The target was an XRE family transcriptional regulator from Bacteroidales: MKTEDKPNPLNRIKAVLAEKQISAKQLASAIGRNETSVSRWCNNRIQPSVTQLQEIALFLDVDMRELLCSTKNIDV

The starting antibody Fv, with its heavy chain (HC) and light chain (LC) each numbered sequentially, was: VH: EVQLVESGGGLVQPGGSLRLSCAASGFTFSNYFIHWVRQAPGKGLEWVAYININTGYTSYADSVKGRFTISADTSKNTAYLQMNSLRAEDTAVYYCARMPPFTFGGHGMDYWGQGTLVTVSS VL: DIQMTQSPSSLSASVGDRVTITCRASQSVGKYLAWYQQKPGKAPKLLIYSASSLQSGVPSRFSGSRSGTDFTLTISSLQPEDFATYYCQQYFSAPYTFGQGTKVEIK

A model of the two together, with the target as the first chain:
Amino acid sequence: MKTEDKPNPLNRIKAVLAEKQISAKQLASAIGRNETSVSRWCNNRIQPSVTQLQEIALFLDVDMRELLCSTKNIDV
Amino acid sequence: EVQLVESGGGLVQPGGSLRLSCAASGFTFSNYFIHWVRQAPGKGLEWVAYININTGYTSYADSVKGRFTISADTSKNTAYLQMNSLRAEDTAVYYCARMPPFTFGGHGMDYWGQGTLVTVSS
Amino acid sequence: DIQMTQSPSSLSASVGDRVTITCRASQSVGKYLAWYQQKPGKAPKLLIYSASSLQSGVPSRFSGSRSGTDFTLTISSLQPEDFATYYCQQYFSAPYTFGQGTKVEIK
């Protein structure tokens, strides 16, 4: 039995890092922040502020909306 | 206008210590990264370390880890490079340079000081 | 560590020449590459950031381009004040490594 009561993820930072072939360590170094905090963002354990999302998006060269999970139904 | 002024260079014996200063003016110091970059006589540029003044996060080149410590005093708008256990290969002109964060456009090292010479010799 | 291999190490050129300097990264650095000019006894000066963006106050004869991990600095018509040493630098991932430099000399 799975006893998980996981909150839905809010950010896609880990996914976007993987698409760009960029490590969490590289992101942390580029923005000059603690690797532990960046890792917790990537695992959705804590959320970055909107300003921190902007900083991450600018480094990754993506629209900052790509760092957020959709809250709508996805029809494929 | 943006200015960075290095000081504290000089002649020191191997194994000695020296502290460099980088006095900044003309910008909001706490919003920027400060880097140290060195250049041995007749050689190219070598990145040494940075500090993100906003967060206090630091990073060092492997050649200086454990020997050099970068720090800043925001009340004085000054960054420092404490150099311990100096070796002959640390002989260089040391520059400090400012780097904007990505929220300011990510411009590389857009302003540099004039450099200060460190000579490590018996 | 990301190695930056710059070529040529030196070149001789005349005023008015088109000059091309290349820099190769050992792995992807995205667009986070800068070009610097350094004259003897002076600090480096930023010319190009983000691979192709011209720094304010830099003449438009300087341009940068990127193809994958290959980066190019071009001076379209060399001027007397352009005789200097040029360095590329990646600022994607610490350590923020420089190329070894290209000395541009008068012919």
């Amino acid at each position: 039995m799975k006893t998980e009561d996981k909150p839905n993820p809010l950010n896609r930072i880990k996914a976007v890092l993987a698409e760009k072939q960029i490590s969490a360590k590289q992101l942390a170094s580029a923005i000059g922040r603690n690797e532990t905090s960046v890792s917790r963002w990537c695992n959705n354990r804590i959320q970055p502020s909107v300003t921190q999302l902007q900083e991450i998006a600018l480094f990754l060269d993506v629209d900052m909306r790509e760092l957020l999970c959709s809250t709508k139904n996805i029809d494929v | 206008e943006v200015q960075l002024v290095e000081s504290g260079g000089g002649l020191v014996q191997p194994g000695g210590s020296l502290r460099l200063s980088c006095a900044a003016s003309g910008f909001t110091f706490s919003n920027y990264f400060i880097h140290w970059v060195r250049q041995a006589p007749g050689k190219g540029l070598e990145w040494v370390a940075y500090i993100n003044i906003n967060t206090g996060y630091t990073s060092y080149a492997d050649s200086v880890k454990g020997r050099f410590t970068i720090s800043a005093d925001t009340s004085k708008n000054t960054a420092y490079l404490q150099m311990n256990s100096l070796r002959a290969e640390d002989t260089a002109v040391y520059y400090c340079a400012r780097m904007p964060p990505f929220t300011f456009g990510g411009h590389g090292m857009d302003y540099w000081g004039q450099g200060t010479l460190v000579t490590v010799s018996s | 560590d990301i190695q930056m291999t710059q070529s040529p190490s030196s070149l001789s050129a005349s005023v008015g020449d088109r000059v091309t300097i290349t820099c190769r990264a050992s792995q992807s650095v995205g667009k986070y590459l800068a070009w610097y000019q350094q004259k003897p006894g002076k600090a480096p000066k930023l010319l190009i950031y983000s691979a192709s963006s011209l720094q304010s106050g830099v003449p438009s004869r300087f341009s940068g381009s990127r193809s994958g991990t290959d980066f190019t600095l071009t001076i379209s018509s060399l001027q007397p004040e352009d005789f200097a040493t040029y360095y590329c630098q990646q600022y994607f991932s610490a350590p923020y490594t420089f190329g070894q430099g290209t000395k541009v000399e008068i012919k």

All structures were computer models, and every effect on binding was predicted from them rather than measured.

The first variant changed LC serine 93 to glutamine, and predicted binding was weaker. Serine had only grazed target Gln26, whereas glutamine hydrogen-bonded to it and lay against it, as LC Phe92 now also lay against it. These added contacts did not explain the decline, and the starting design remained the current lead.

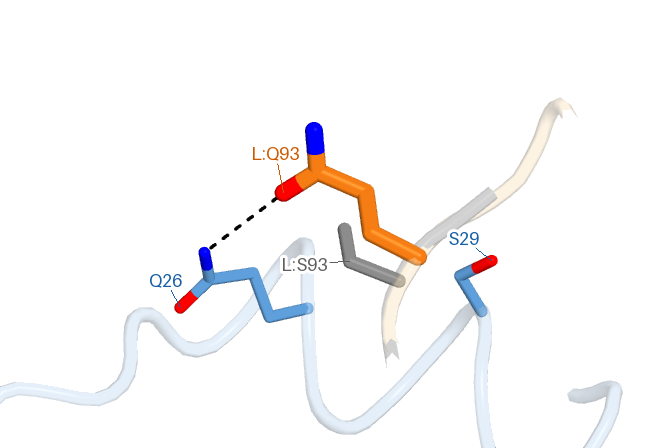
LC serine 93 to glutamine, with the old side chain gray, the new one orange, and target Gln26 and Ser29 blue. Throughout, dashed lines are the polar contacts of just the one model drawn; the text counts only contacts that most of the models share.

Swapping HC phenylalanine 33 to valine, HC asparagine 54 to leucine and LC serine 93 to phenylalanine made predicted binding much weaker. HC Phe33 had covered target Ile31 and Gly32, while the other two residues had hardly reached the target. Losing that ring was a plausible cause, but the swaps were not separated and the complex could not be modelled reliably.

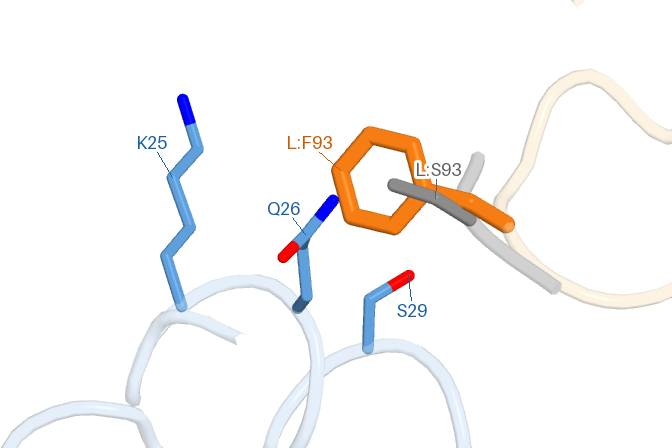
LC serine 93 to phenylalanine, beside target Lys25, Gln26 and Ser29.

With HC asparagine 52 to tryptophan, LC lysine 31 to asparagine and LC phenylalanine 92 to tyrosine, predicted binding was also much weaker. HC Asn52 had hydrogen-bonded to the backbone of target Ile31 and Gly32, LC Lys31 had formed a salt bridge with target Asp61, and LC Phe92 had rested on target Ile22 and Phe59. No dependable structure emerged to show which disturbance mattered most.

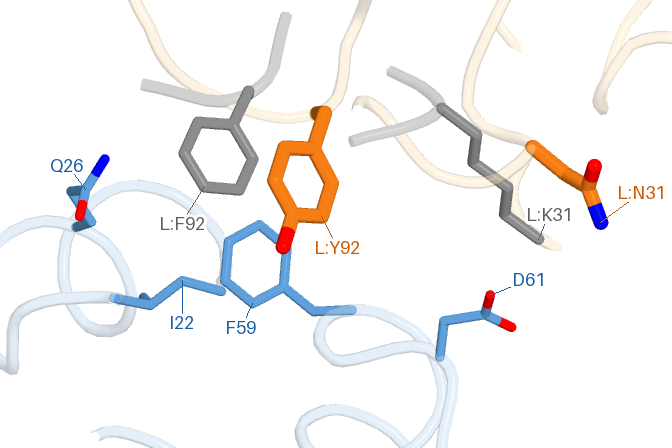
LC phenylalanine 92 to tyrosine and lysine 31 to asparagine, with target Ile22, Gln26, Phe59 and Asp61.

Changing HC threonine 55 to isoleucine weakened predicted binding. In CDR-H2, threonine had hydrogen-bonded to the backbone of target Gly32 and leaned on target Arg33. Isoleucine, similarly branched but without a hydroxyl, kept only the Arg33 contact, which suggested that the hydrogen bond was useful.

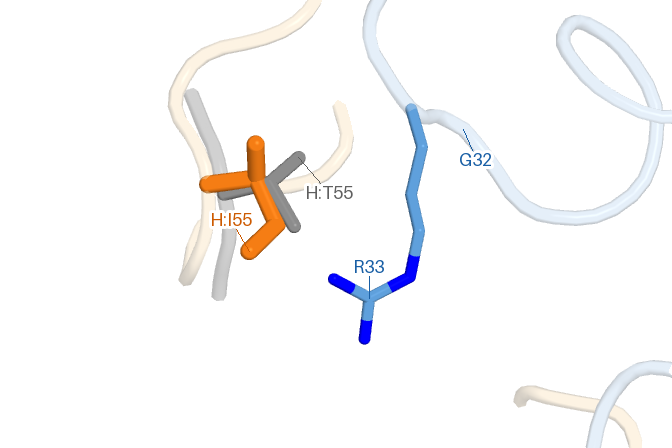
HC threonine 55 to isoleucine, next to target Gly32 and Arg33.

The swap of LC tyrosine 32 to aspartate left predicted binding far weaker. This CDR-L1 tyrosine had set its ring against target Phe59 and hydrogen-bonded to the backbone of target Leu58 and Phe59. The variant could not be placed on the target with confidence. Aspartate was probably too short and polar for either role, and its charge may have been unwelcome near target Asp61.

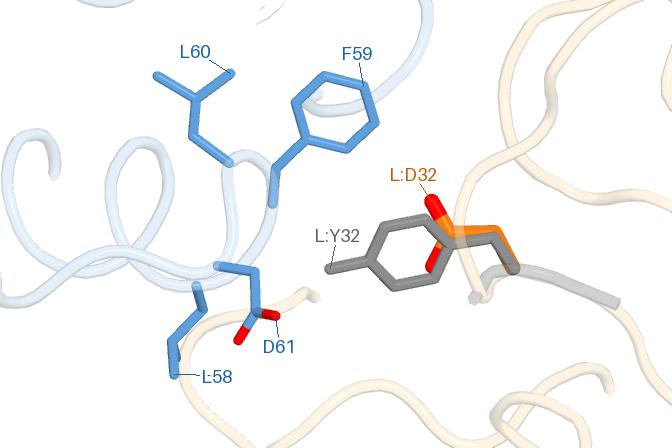
LC tyrosine 32 to aspartate, with target Leu58, Phe59, Leu60 and Asp61.

A variant taking HC threonine 55 to histidine had weaker predicted binding. Histidine stayed against target Arg33 and hydrogen-bonded to it, but gave up the bond to the target Gly32 backbone. As with isoleucine, that loss seemed costly, and a bond to the neighbouring residue apparently could not replace it.

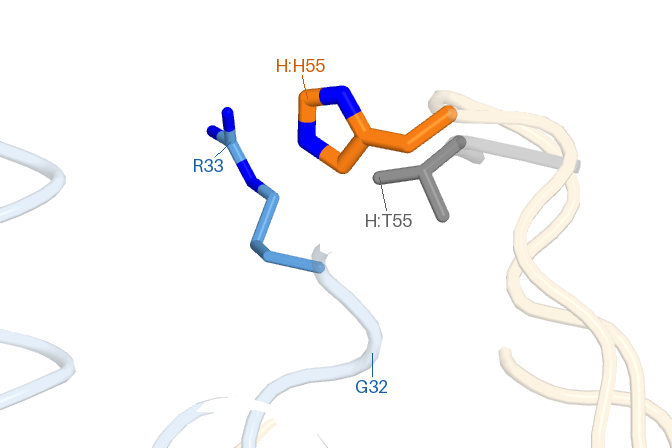
HC threonine 55 to histidine, beside target Gly32 and Arg33.

Changing HC asparagine 52 to arginine strengthened predicted binding. This CDR-H2 residue kept its hydrogen bond to the target Ile31 backbone and still lay against target Gly32, though it no longer bonded to it. The longer, positive side chain also formed a salt bridge with target Glu55, which likely outweighed both the lost bond and the nearby like charge of target Arg33. This variant became the current lead.

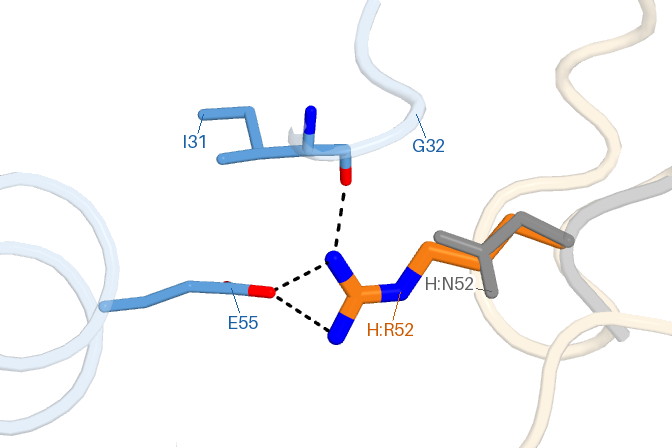
HC asparagine 52 to arginine, with target Ile31, Gly32 and Glu55.

The next variant combined HC arginine 52 to asparagine, LC serine 93 to aspartate and LC alanine 94 to serine, and its predicted binding was weaker. HC Asn52 recovered the bond to the target Gly32 backbone but lost the bridge to target Glu55. LC Asp93 gained a hydrogen bond to target Gln26, while LC position 94 only brushed target Ser29 before and after. The reversal at HC position 52 probably contributed, since that difference had already been tested alone.

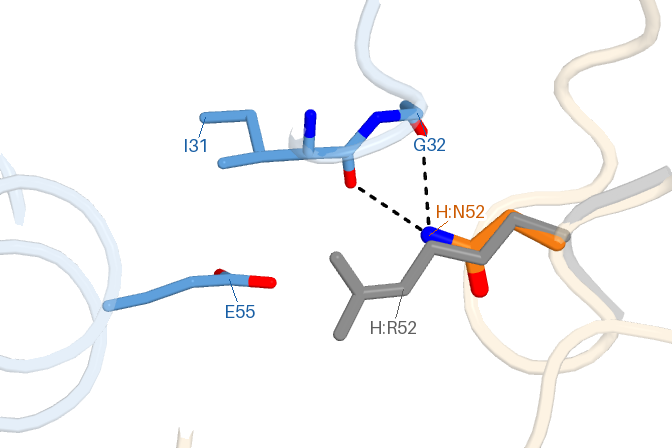
HC arginine 52 to asparagine, near target Ile31, Gly32 and Glu55.

Swapping HC arginine 52 to lysine gave weaker predicted binding. Lysine still touched target Gly32 but made neither the salt bridge to target Glu55 nor the bond to the target Ile31 backbone, although HC Tyr50 gained a hydrogen bond to target Ser29. Positive charge alone appeared insufficient without the reach and broad hydrogen-bonding head of arginine.

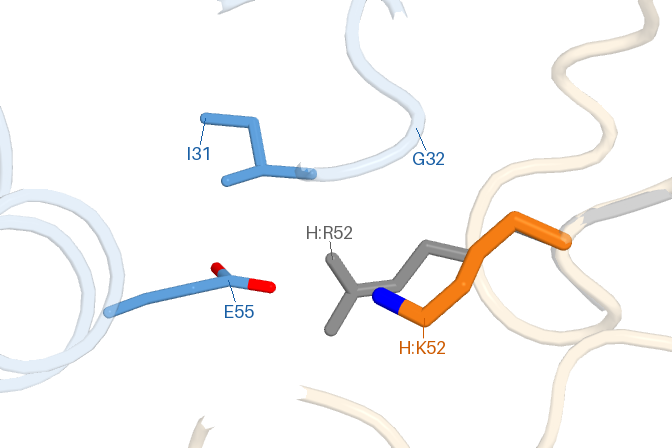
HC arginine 52 to lysine, alongside target Ile31, Gly32 and Glu55.

The swap of LC tyrosine 96 to asparagine made predicted binding stronger. In the current lead, this CDR-L3 tyrosine had only skimmed target Ser29 and Ala30, and asparagine made no lasting contact with the target, so direct contacts did not explain the gain. Removing a bulky ring may have let neighbouring residues settle. The current lead now carried both HC Arg52 and LC Asn96.

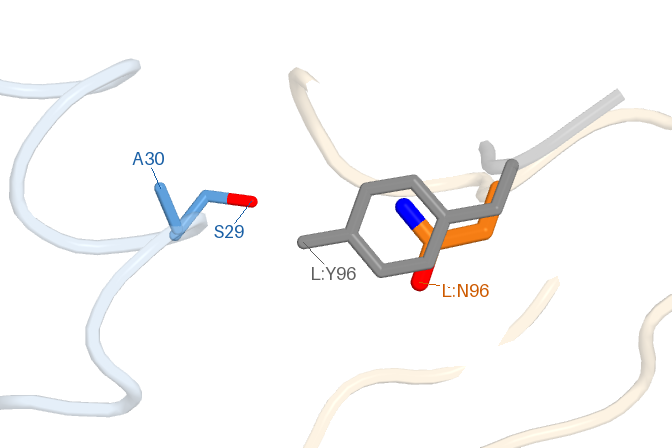
LC tyrosine 96 to asparagine, with target Ser29 and Ala30.

Together, HC arginine 52 to lysine, LC lysine 31 to arginine and LC alanine 94 to serine made predicted binding much weaker. The LC swaps preserved the salt bridge to target Asp61 and the backbone hydrogen bond to target Ser29. HC Lys52 again lost target Glu55 and Ile31, and HC Tyr50 came away from target Gly32. The lysine was a likely contributor, though the LC swaps could have added to the drop.

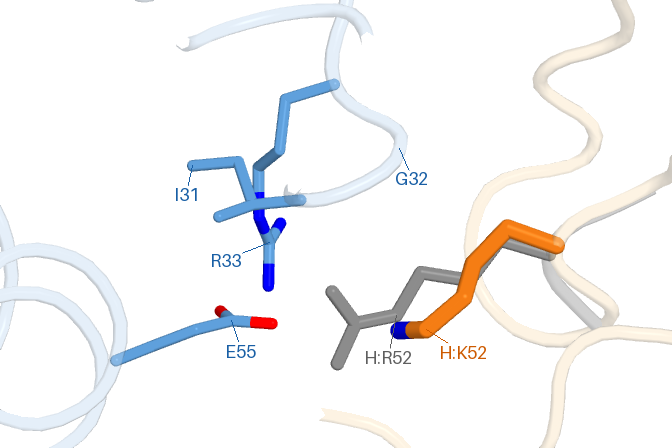
HC arginine 52 to lysine, among target Ile31, Gly32, Arg33 and Glu55.

Taking HC arginine 52 to tyrosine weakened predicted binding. The ring lay on target Gly32 but offered no bridge to target Glu55 and no bond to the target Ile31 backbone, and HC Tyr50 lost its own contact with Gly32. Arginine's advantage again seemed to lie in engaging the backbone and the acid at once.

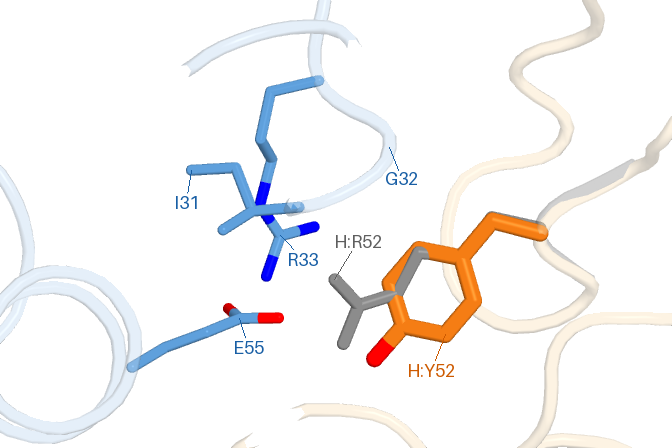
HC arginine 52 to tyrosine, with target Ile31, Gly32, Arg33 and Glu55.

After a swap of HC phenylalanine 102 to valine, predicted binding was about the same. The CDR-H3 ring had rested on target Ala30 and Phe59, whereas valine met target Glu55, Leu58 and Phe59. Elsewhere, HC Thr103 left target Gln54 and LC Lys31 lost its bridge to target Asp61. The new packing may have offset those losses, but the swap was not carried forward.

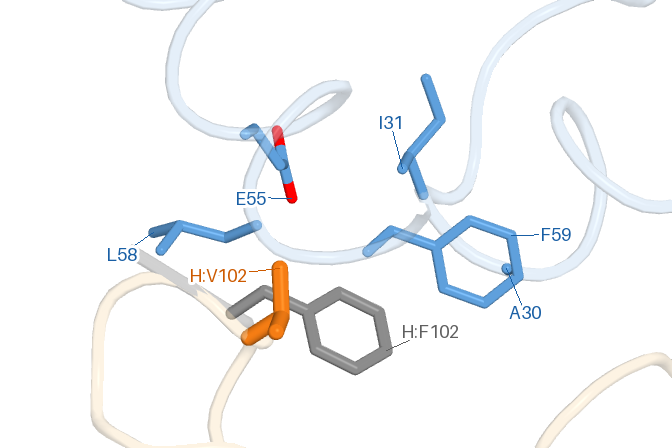
HC phenylalanine 102 to valine, near target Ala30, Glu55, Leu58 and Phe59.

Changing LC serine 93 to glycine left predicted binding essentially level. In the current lead, serine sat against target Gln26, while glycine made only glancing contact with target Ser29 and Ala30. The contact with Gln26 therefore seemed to be worth little. Serine was retained.

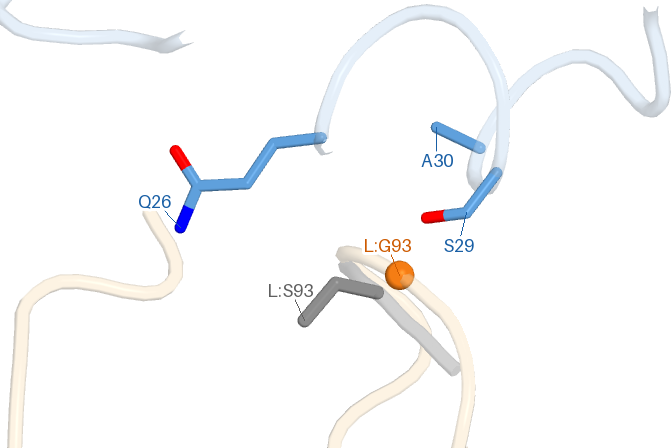
LC serine 93 to glycine, beside target Gln26, Ser29 and Ala30.

Swapping HC tyrosine 57 to aspartate made little difference to predicted binding. Tyrosine had lain along the target loop of Gly32, Arg33 and Asn34, and aspartate held on to all but Asn34. HC Tyr50 gained packing against target Ser29, while HC Thr103 parted from target Gln54 and LC Lys31 lost its bridge to target Asp61. A ring appeared optional here, and the current lead stood.

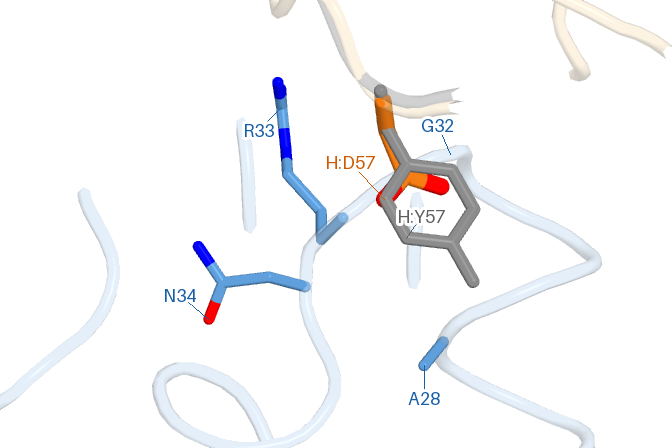
HC tyrosine 57 to aspartate, with target Ala28, Gly32, Arg33 and Asn34.

A variant combining HC asparagine 54 to aspartate, HC tyrosine 57 to histidine and LC glycine 30 to glutamine had stronger predicted binding. Where glycine had made no stable contact, LC Gln30 hydrogen-bonded to the backbone of target Lys20 and rested on target Ile22. HC His57 kept tyrosine's loop contacts, HC position 54 still had no persistent partner, and HC Thr103 lost touch with target Gln54. The glutamine offered the most visible explanation, though an acid near target Arg33 might also have helped, and no swap was tested alone. All three entered the current lead.

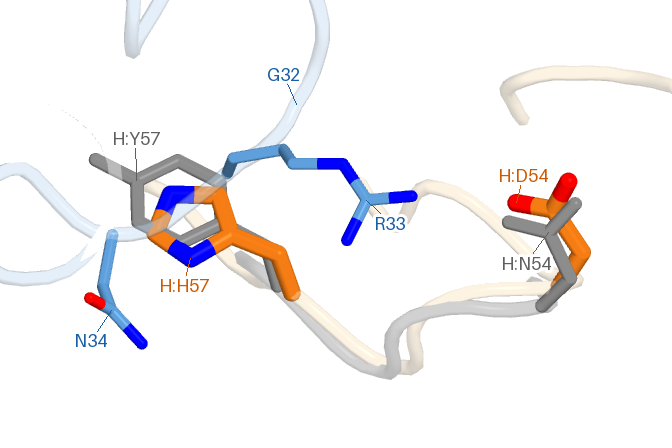
HC tyrosine 57 to histidine and asparagine 54 to aspartate, by target Gly32, Arg33 and Asn34.

With HC phenylalanine 33 to methionine, HC tyrosine 50 to lysine and HC threonine 55 to serine, predicted binding became far weaker. HC Lys50 and Ser55 kept the hydrogen bonds to the target backbone at Ser29 and Gly32, respectively, but HC positions 33 and 50 both stopped pressing on Gly32. New contacts, including a salt bridge from HC Asp54 to target Arg33, did not compensate. Stripping both rings from the glycine was a plausible cause.

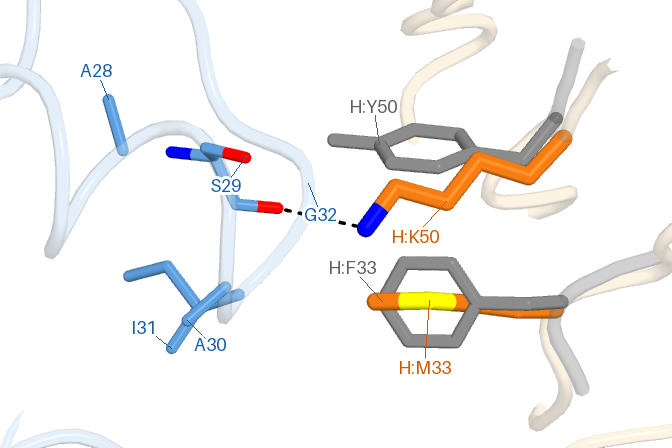
HC phenylalanine 33 to methionine and tyrosine 50 to lysine, with target Ala28 through Gly32.

On its own, HC phenylalanine 33 to methionine gave weaker predicted binding. Methionine in CDR-H1 still reached target Ile31 but not Gly32, suggesting that a flat ring better covered the backbone that glycine leaves exposed. The decline was smaller than in the triple variant, so the swaps at HC position 50, 55 or both had probably added to that loss. Phenylalanine stayed.

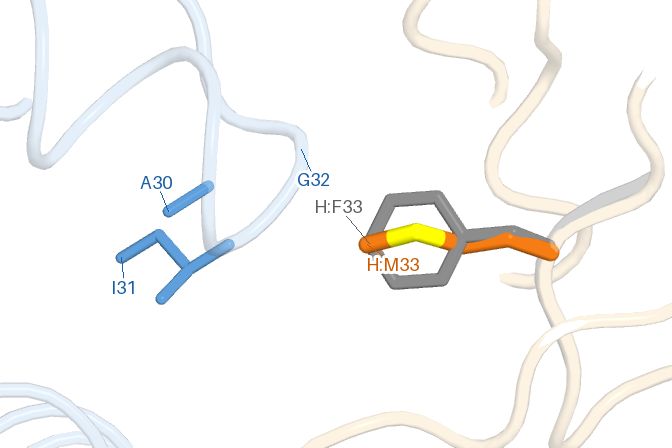
HC phenylalanine 33 to methionine, beside target Ala30, Ile31 and Gly32.

The best design overall carried HC Arg52, Asp54 and His57 with LC Gln30 and Asn96. Its interface was modelled with confidence, and its predicted binding was much stronger than that of the starting design.

Its sequence was: VH: EVQLVESGGGLVQPGGSLRLSCAASGFTFSNYFIHWVRQAPGKGLEWVAYIRIDTGHTSYADSVKGRFTISADTSKNTAYLQMNSLRAEDTAVYYCARMPPFTFGGHGMDYWGQGTLVTVSS VL: DIQMTQSPSSLSASVGDRVTITCRASQSVQKYLAWYQQKPGKAPKLLIYSASSLQSGVPSRFSGSRSGTDFTLTISSLQPEDFATYYCQQYFSAPNTFGQGTKVEIK

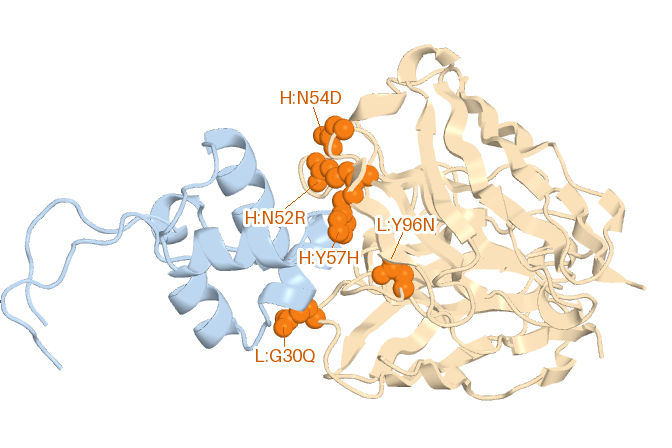
The whole final complex, with the target pale blue, the binder pale orange and the side chains that differ from the start as orange spheres.

The predictions favored a binder that gripped the target's backbone from Ser29 to Gly32 while covering its hydrophobic surface around Ile22 and Phe59. On the HC, they preferred arginine at 52 to link target Ile31 and Glu55, phenylalanine at 33 over target Ile31 and Gly32, and a small hydroxyl-bearing residue, threonine, at 55. HC Tyr50 also seemed worth keeping, though it was changed only in combination.

On the LC, they favored tyrosine at 32 against target Phe59 and the smaller asparagine over tyrosine at 96. Support was less direct for Phe92 on the hydrophobic surface, Gln30 reaching target Lys20 and Ile22, and a positive residue at 31 facing target Asp61.

There was room for valine at HC 102, aspartate at HC 57 and glycine at LC 93. The predictions argued against replacing HC Arg52, even with lysine, removing the rings at HC 33 or LC 32, giving up the hydroxyl at HC 55, or enlarging LC 93 for extra contact with target Gln26.